# Editing a nanobody against UPF0102 protein HY57_06260

Target, UPF0102 protein HY57_06260 from Xanthomonadales: MRAAGAAFEQRACVELQRAGFVLLDRNYTTRYGELDLVMLEGDTVVFVEVRHRLHASHGGAAASVTASKQARLVAAAQLWLSTHPKHAQHACRFDVVSYDGAGANARMAHWRHAFESC

Starting nanobody binder, numbered sequentially along the chain: EVQLVESGGGLVQPGGSLRLSCAASGFTISSYLMAWYRQAPGKGRELVAGILINGGTHYADSVKGRFTISRDNAKNTLYLQMNSLRPEDTAVYYCAAIGLRLGTGSGYAHWGQGTLVTVSS

The predicted pose of the binder on its target:
Amino acid sequence: MRAAGAAFEQRACVELQRAGFVLLDRNYTTRYGELDLVMLEGDTVVFVEVRHRLHASHGGAAASVTASKQARLVAAAQLWLSTHPKHAQHACRFDVVSYDGAGANARMAHWRHAFESC
Amino acid sequence: EVQLVESGGGLVQPGGSLRLSCAASGFTISSYLMAWYRQAPGKGRELVAGILINGGTHYADSVKGRFTISRDNAKNTLYLQMNSLRPEDTAVYYCAAIGLRLGTGSGYAHWGQGTLVTVSS
């Protein structure tokens, strides 16, 4: 499970870098939450959650993140910003990159602003 | 208008103690990650301690066991208790609020003007 997750995280990182994102950090882990990828797009810090599902047709939106997971992502993001203060004035957002299917043929989707309601 | 006003700095001998206060207005500190930073002459600004919305705390390794961050949500005030002070702790100390809005994802920080702490014989 972790090794497969790491492979998709690496694929997401490469794809986002090709799209012009700059990697700031990865696998940032605290007792309050974890961040898969922290990227910079222009002047915006983008916290990216990478997800993998074998079947795209099963329920729930690919970008759907539970309230509990959102709270942990927010806590980790706030701590990351506090330890990287040169980025604390930047706009930020949460994105999801989803992979649907198996292996190299898994289809990638990039969901910008995955937590868009406040 | 958002303001953070630090107080409690001063001159203290090595081994002494100081308590810094940060009075916040224009926002509710319980909705932010509140933090203390410091900047010594000729150095960059570094995180000293933070207190998360949920009350969890975080400390720089150099101050663990000597400094304690706390907040009083009713008074909208953040504190830093500094014990066993060393000359290396000499710096301007800044209060900060680190905000994050879900949905728009705007990250932003509010900073105080700082209070000077000098630790010397």

Every structure and outcome here is a model prediction, not an experimental result.

## 1. Leu33 to Ala

I'm tempted to drop the binder edit Leu33 to Ala from the panel. Would that mean missing a better predicted binder?

Result: Yes, keep it; it is predicted to bind better and becomes the working design.

In the binder's CDR1 loop, Leu33 rests against Gln78 and Ser82 on a target helix, while Ala33 keeps only the Gln78 contact. The binder's CDR2 loop gains contacts: Leu52 meets target Gln78, the Ile53 backbone hydrogen-bonds to that same residue, and His58 hydrogen-bonds to target Ser82. In CDR3, binder Tyr108 and Ala109 lose backbone hydrogen bonds to target Ala88 and Gln89. The smaller side chain may let CDR2 settle against the helix, outweighing those losses.

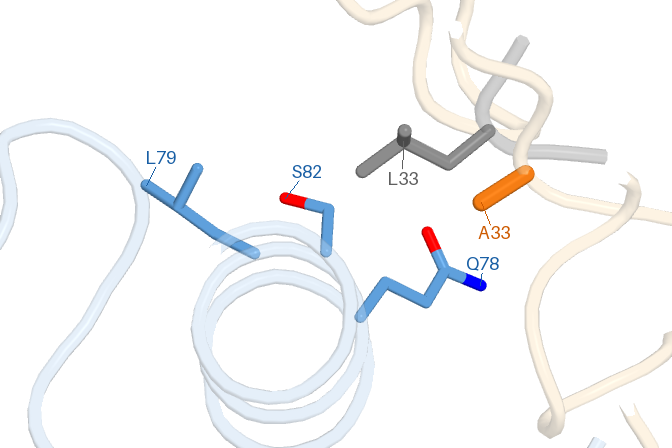
Leu33 to Ala, with the old side chain gray, the new one orange, and target Gln78, Leu79 and Ser82 blue. Each close-up shows one of several predicted models, with close polar atoms joined by dashes; the text counts only contacts that most of the models share.

## 2. Gly56 to Asp and Gly105 to Ser

What happens to binding if we go with Gly56 to Asp and Gly105 to Ser?

Result: Predicted binding is roughly unchanged, and the working design stays as it is.

Binder Gly56 only grazes target Tyr32, whereas Asp56 lies against it, hydrogen-bonds to it and forms a salt bridge with target Arg31. Binder position 105 stays in marginal contact. Meanwhile, binder Leu52 loses target Leu79, and binder Thr57 loses its backbone hydrogen bond to target Tyr32. The gains and losses may cancel.

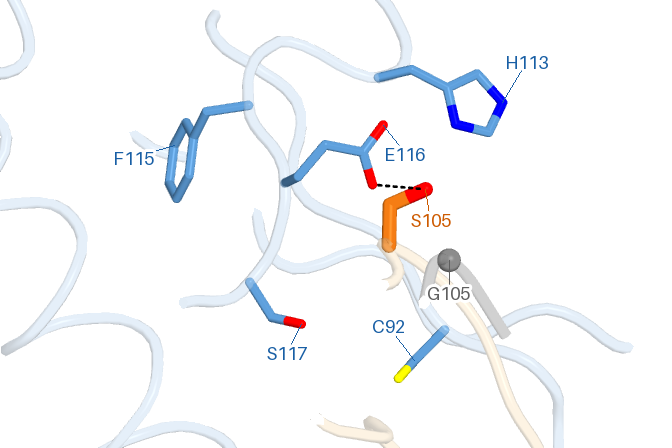
Gly105 to Ser, with target Cys92, His113, Phe115, Glu116 and Ser117.

## 3. Leu102 to Pro

What's the binding verdict on Leu102 to Pro?

Result: Indifferent, with no real change predicted. This variant is not adopted.

In CDR3, binder Leu102 sits against target Cys118, which the more compact proline only brushes. The backbone hydrogen bond between binder Tyr108 and target Ala88 returns, perhaps making up for the reduced packing.

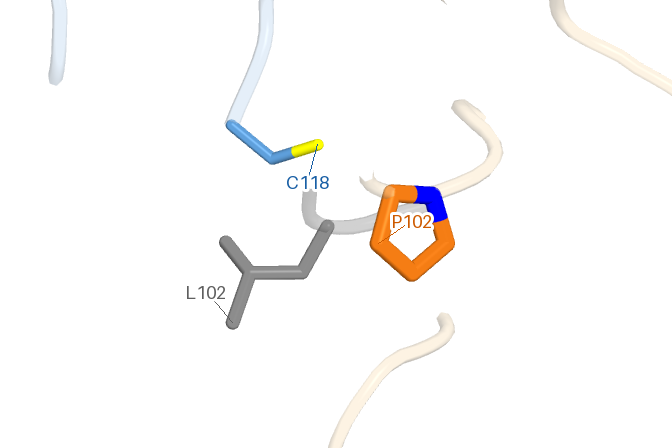
Leu102 to Pro, with target Cys118.

## 4. Leu102 to Met

Would dropping Leu102 to Met mean missing a better binder?

Result: No, it is predicted to bind about the same, so the working design stands.

The flexible methionine gives up leucine's contact with target Cys118 and just skims target Ser117. This suggests that packing at binder position 102 contributes little.

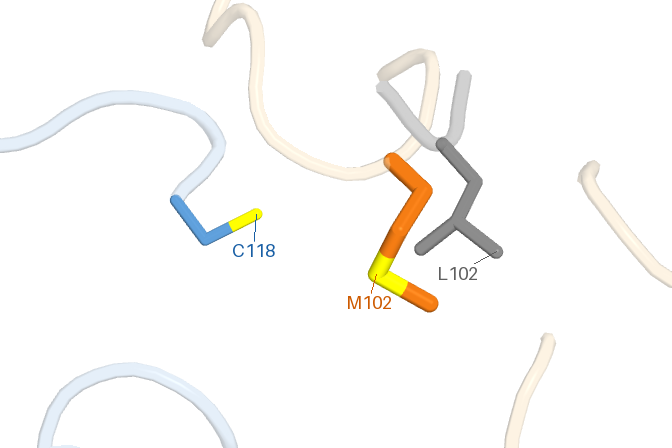
Leu102 to Met, with target Cys118.

## 5. Thr104 to Gln

What happens to binding with Thr104 to Gln?

Result: Nothing much, according to the prediction. The working design keeps threonine.

The backbone of binder Thr104 hydrogen-bonds to target Ser117, while Gln104 finds no consistent partner. That bond from CDR3 appears dispensable.

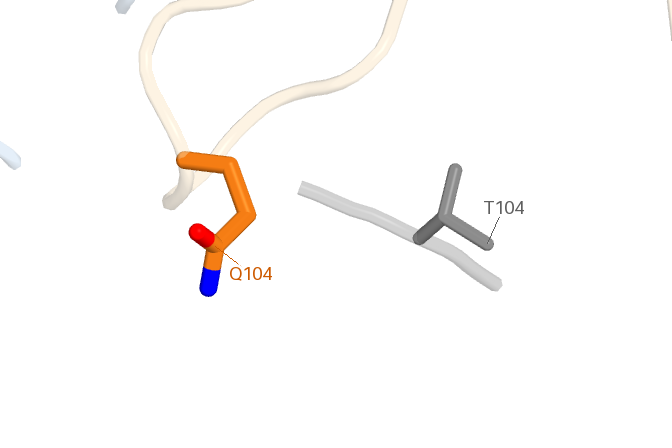
Thr104 to Gln, with the old binder laid onto the new pose and no target residue close enough to draw.

## 6. Ala33 to Ser and Ala109 to Ser

What's the verdict on Ala33 to Ser together with Ala109 to Ser?

Result: Unfavorable, with weaker predicted binding. Neither edit is kept.

Binder Ser33 makes only glancing contact with target Gln78, where alanine packs. In CDR3, binder Ser109 retains target Gln89 but loses Ala88, although binder Tyr108 regains its backbone bond to that alanine. Hydroxyl groups can be costly to bury without hydrogen-bond partners, which may matter here, but neither edit can be singled out.

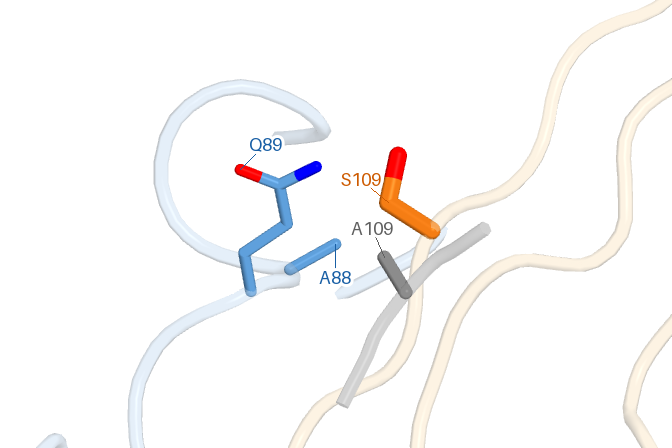
Ala109 to Ser, with target Ala88 and Gln89.

## 7. Gly56 to Tyr and Arg101 to Val

Suppose I drop the variant combining Gly56 to Tyr and Arg101 to Val. Would I miss a better binder?

Result: No, drop it; predicted binding declines.

Binder Tyr56 packs against target Tyr32, which glycine hardly reaches, but binder Leu52 loses target Leu79. Binder Val101 lacks arginine's faint contact with target Cys118. The added ring may disturb the fit of CDR2, though this pair alone cannot show which edit is responsible.

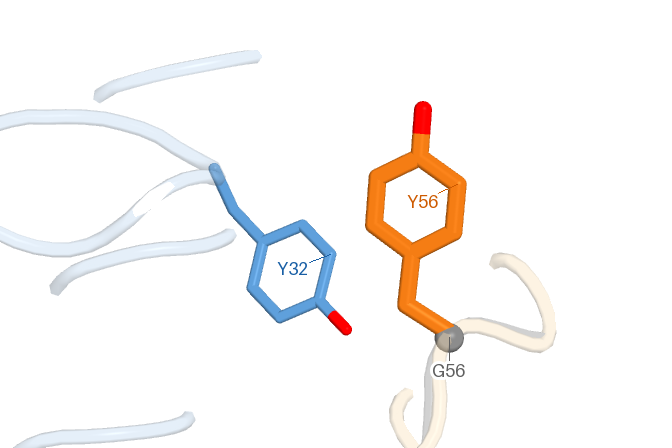
Gly56 to Tyr, with target Tyr32.

## 8. Leu100 to His

What happens to binding if we go with Leu100 to His?

Result: Predicted binding improves. His100 joins Ala33 in the working design.

Binder Leu100 lies against target Cys92 and Phe94. With histidine the pose shifts, and this CDR3 residue instead lightly touches target Ala88, Gln89 and His90. Binder Gly99 gains a backbone-to-backbone hydrogen bond with target Ala88, and binder Arg101 forms a salt bridge with target Asp43. Binder Ala109 and Trp111 lose their packing against target Ala88 and Pro85, respectively. Since the more polar histidine makes little contact itself, the benefit plausibly comes from repositioning the loop.

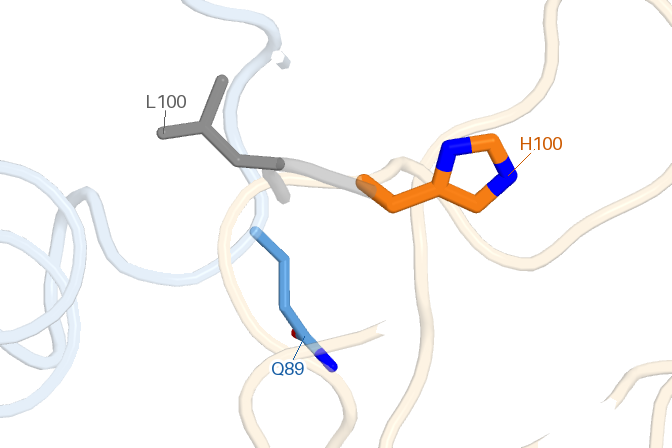
Leu100 to His, with target Gln89 and the old binder laid onto the new pose.

## 9. Ala33 to Gln

What's the binding verdict on Ala33 to Gln?

Result: Strongly unfavorable, with far weaker predicted binding. Alanine stays.

Binder Ala33 fits against target Gln78. With glutamine, the model cannot place the binder reliably, so there are no new contacts to read. A longer side chain probably crowds the helix, consistent with the earlier gain from shortening leucine.

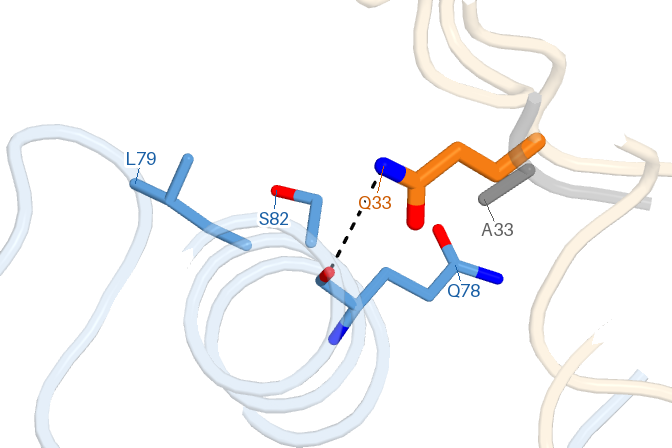
Ala33 to Gln, with target Gln78, Leu79 and Ser82.

## 10. Ile98 to Leu

I'm tempted to drop Ile98 to Leu. Would that mean missing a better binder?

Result: No, drop it; modelled binding declines.

Binder Ile98, in CDR3, contacts both Leu81 and Ser82 on the target helix, while leucine retains only Ser82. The pose shifts and binder His100 reaches target Cys118, but binder Gly99 and Arg101 lose their links to target Ala88 and Asp43. The two side chains are equal in size, so isoleucine's branch close to the backbone may be what suits this spot.

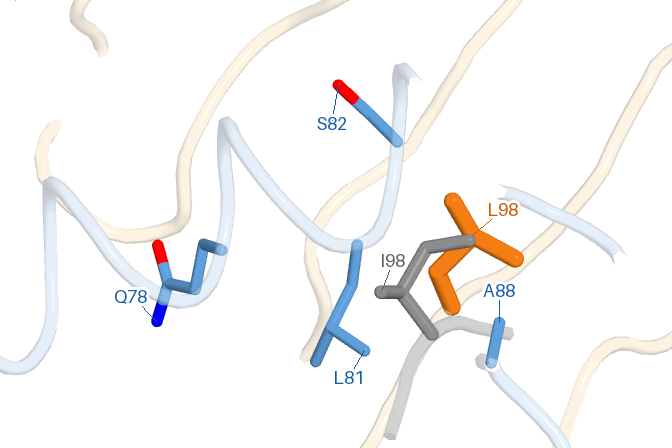
Ile98 to Leu, with target Gln78, Leu81, Ser82 and Ala88.

## 11. Gly56 to Tyr

What happens to binding with Gly56 to Tyr on its own?

Result: Predicted binding gets much weaker. The working design keeps glycine.

Binder Tyr56 again turns a faint contact with target Tyr32 into packing, so the contacts do not explain the decline. One possibility is that CDR2 needs a backbone shape that glycine adopts easily and aspartate can tolerate, but that a bulky ring strains.

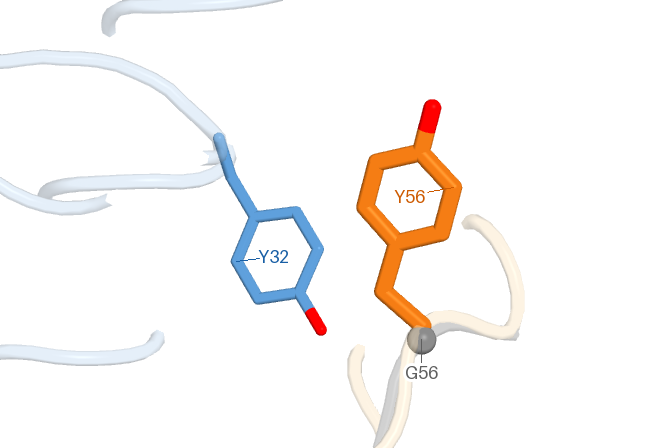
Gly56 to Tyr, with target Tyr32.

## 12. Leu52 to Phe and Asn54 to Phe

What's the verdict on Leu52 to Phe plus Asn54 to Phe?

Result: Very unfavorable; binding is expected to be far weaker, and both edits are discarded.

Binder Leu52 nestles among target Tyr32, Ala75 and Gln78, and binder Asn54 grazes the first two. The variant yields no dependable bound structure. Two aromatic rings may overfill this space, although their separate effects are unknown.

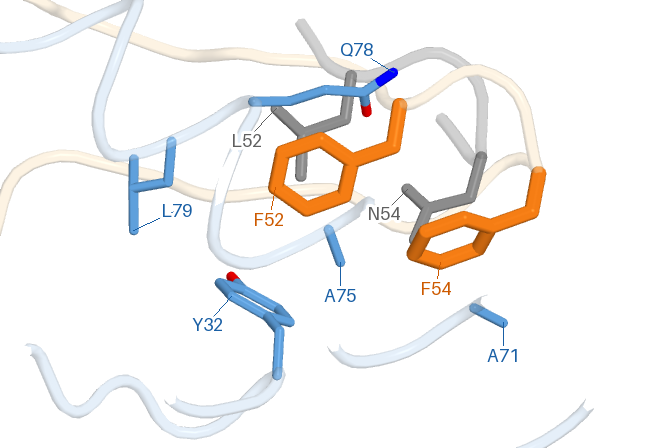
Leu52 to Phe and Asn54 to Phe, with target Tyr32, Ala71, Ala75, Gln78 and Leu79.

## 13. His58 to Ser

Would leaving His58 to Ser off the panel mean missing a better binder?

Result: No, leave it off; predicted binding falls sharply.

In CDR2, binder His58 both leans on target Leu79 and hydrogen-bonds to target Ser82. With serine, the binder's placement becomes uncertain. Serine can form hydrogen bonds too, but it probably lacks the reach and ring surface to do both jobs.

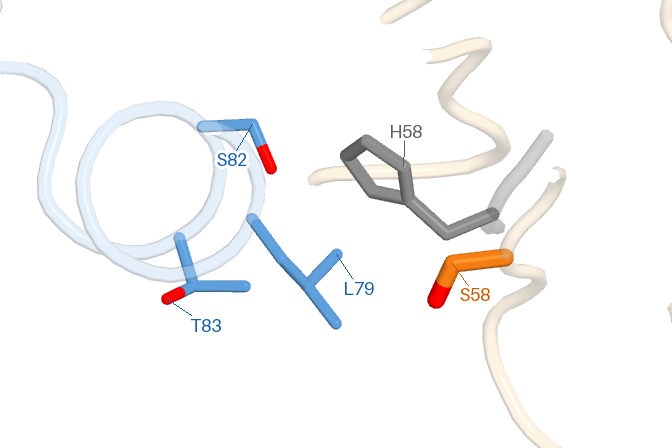
His58 to Ser, with target Leu79, Ser82 and Thr83.

## 14. Leu52 to Gln

What happens to binding if we go with Leu52 to Gln?

Result: It becomes far weaker in the prediction, so leucine stays.

Binder Leu52 offers a nonpolar surface to target Tyr32, Ala75 and Gln78, and no reliable pose emerges with glutamine. As the two are broadly similar in size, the likely problem is a polar amide in a site that favors hydrocarbon.

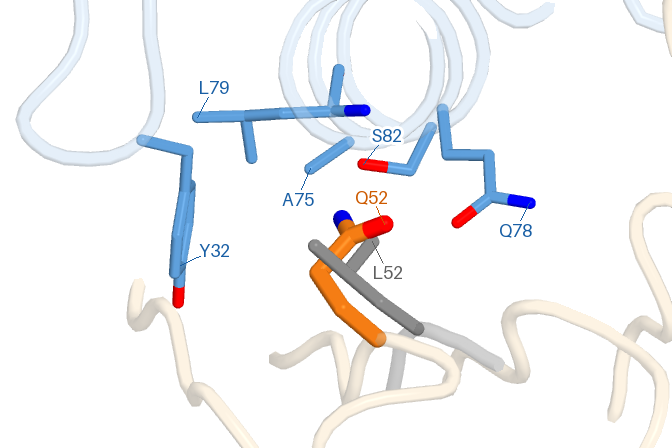
Leu52 to Gln, with target Tyr32, Ala75, Gln78, Leu79 and Ser82.

## 15. Ile98 to Tyr and Tyr108 to Trp

What's the binding verdict on Ile98 to Tyr with Tyr108 to Trp?

Result: Unfavorable by a wide margin, with much weaker computed binding. Neither edit carries forward.

Binder Ile98 sits on target Leu81 and Ser82, whereas binder Tyr108 has no stable target contact. With both enlarged, the model finds no convincing complex. Crowding at position 98 is plausible given its sensitivity to leucine, but tryptophan could also distort CDR3.

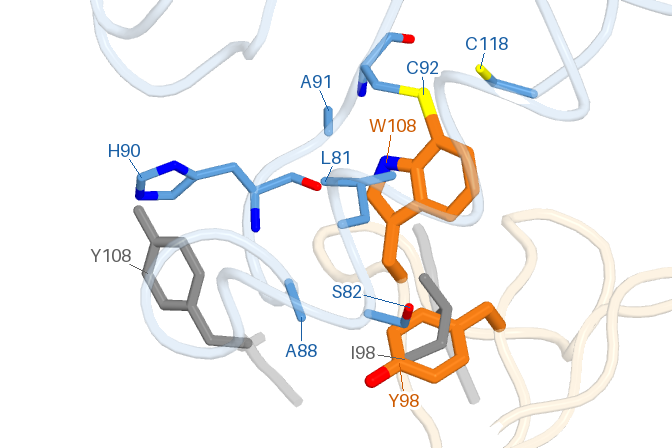
Ile98 to Tyr and Tyr108 to Trp, with target residues including Leu81, Ser82, Ala88 and His90.

## 16. Leu52 to Val

If I drop Leu52 to Val, do I miss a better binder?

Result: No, drop it; predicted binding declines steeply.

Valine keeps binder position 52 nonpolar, yet gives no trustworthy pose. Being shorter, it may fail to span target Tyr32, Ala75 and Gln78 as leucine does. Taken with the glutamine variant, this suggests that both reach and nonpolar character matter.

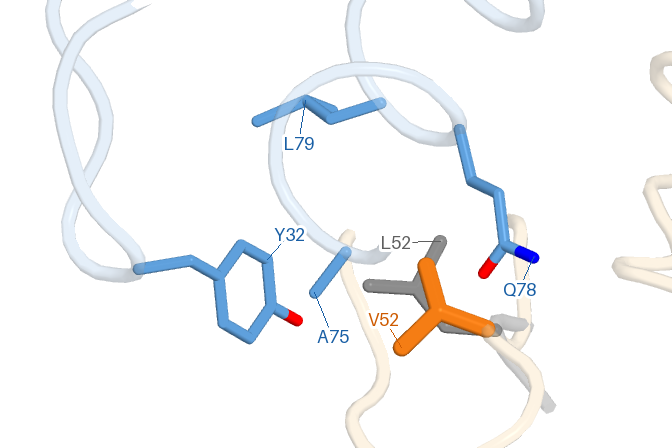
Leu52 to Val, with target Tyr32, Ala75, Gln78 and Leu79.

## 17. Ala33 to Phe

What happens to binding with Ala33 to Phe?

Result: Modelled binding gets far weaker, and the working design is unchanged.

A large ring replaces the binder methyl group that meets target Gln78, and the binder can no longer be positioned with confidence. Leucine, glutamine and phenylalanine all fare worse than alanine, which points to limited room regardless of polarity.

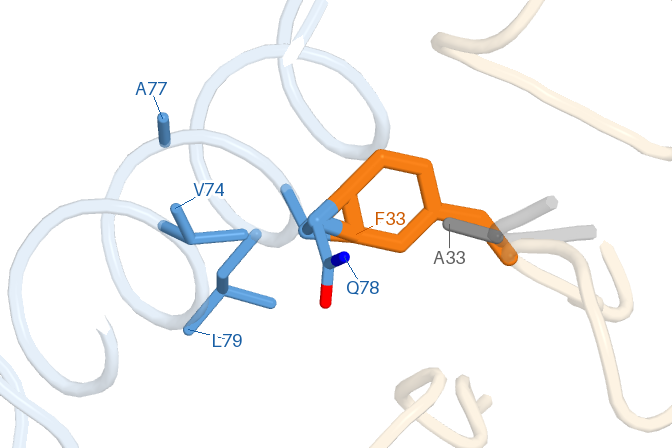
Ala33 to Phe, with target Val74, Ala77, Gln78 and Leu79.

## 18. Leu102 to Pro and Gly103 to Ala

What's the verdict on Leu102 to Pro together with Gly103 to Ala?

Result: Favorable, with stronger predicted binding. Both edits enter the working design.

Beforehand, neither binder residue contacts the target consistently. Afterward, Pro102 just brushes target Cys118, and Ala103 still has no regular partner. Binder His110 gains a backbone hydrogen bond to target Gln89, while binder Arg101 loses its salt bridge with target Asp43. Both edits restrict backbone motion, so they may steady CDR3. Proline alone is neutral in variant 3, but that design lacks His100, so the credit here belongs to the pair.

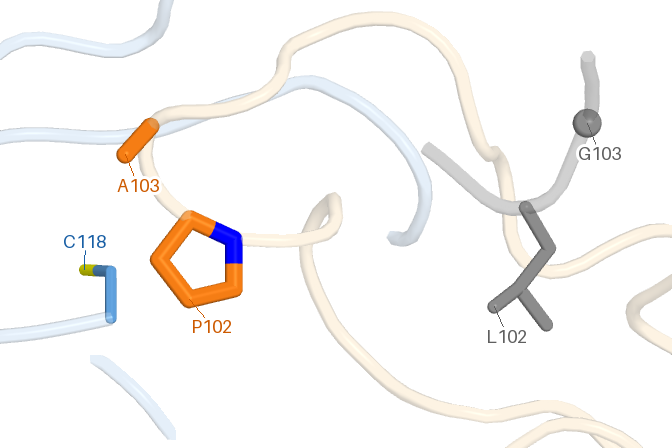
Leu102 to Pro and Gly103 to Ala, with target Cys118 and the old binder laid onto the new pose.

## The best design and what the target wants

The best design combines Leu33 to Ala, Leu100 to His, Leu102 to Pro and Gly103 to Ala. It is predicted to bind far better than the starting nanobody, and its interface is modelled with confidence.

Final sequence: EVQLVESGGGLVQPGGSLRLSCAASGFTISSYAMAWYRQAPGKGRELVAGILINGGTHYADSVKGRFTISRDNAKNTLYLQMNSLRPEDTAVYYCAAIGHRPATGSGYAHWGQGTLVTVSS

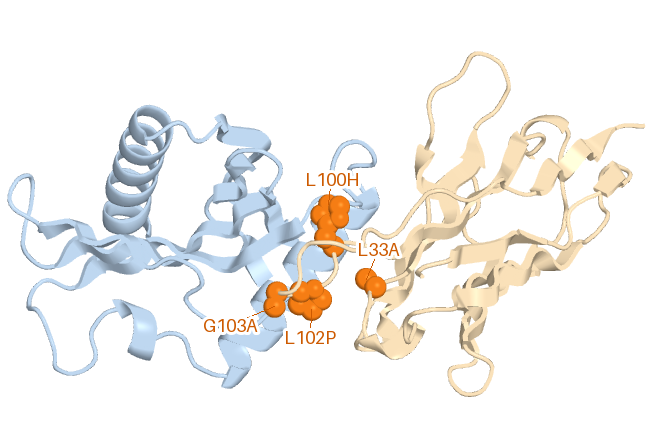
The whole final complex, with the target pale blue, the binder pale orange and the side chains that differ from the start as orange spheres.

The predictions favor a close fit to the target's helical surface from Ala75 to Thr83. On the binder, that means a small alanine at 33 and a nonpolar leucine at 52, both meeting target Gln78. It also means a histidine at 58 that both packs and hydrogen-bonds, and an isoleucine at 98 against target Leu81 and Ser82. The binder's framework residues Tyr37, Leu47 and Trp111 add contacts, though no variant tests them.

Backbone hydrogen bonds complete the modelled interface, linking binder Ile53, Thr57, Gly99 and His110 to target Gln78, Arg31, Ala88 and Gln89, respectively. In the binder's CDR3, the predictions favor His100 and the Pro102–Ala103 pair, probably more for loop shape than for direct contact.

The binder changes they disfavor are bulk at 33, tyrosine at 56, a shorter or polar residue at 52, serine at 58 and even a change of branching at 98. Extra contacts alone do not ensure better predicted binding, and the favored designs preserve the fit around the target helix.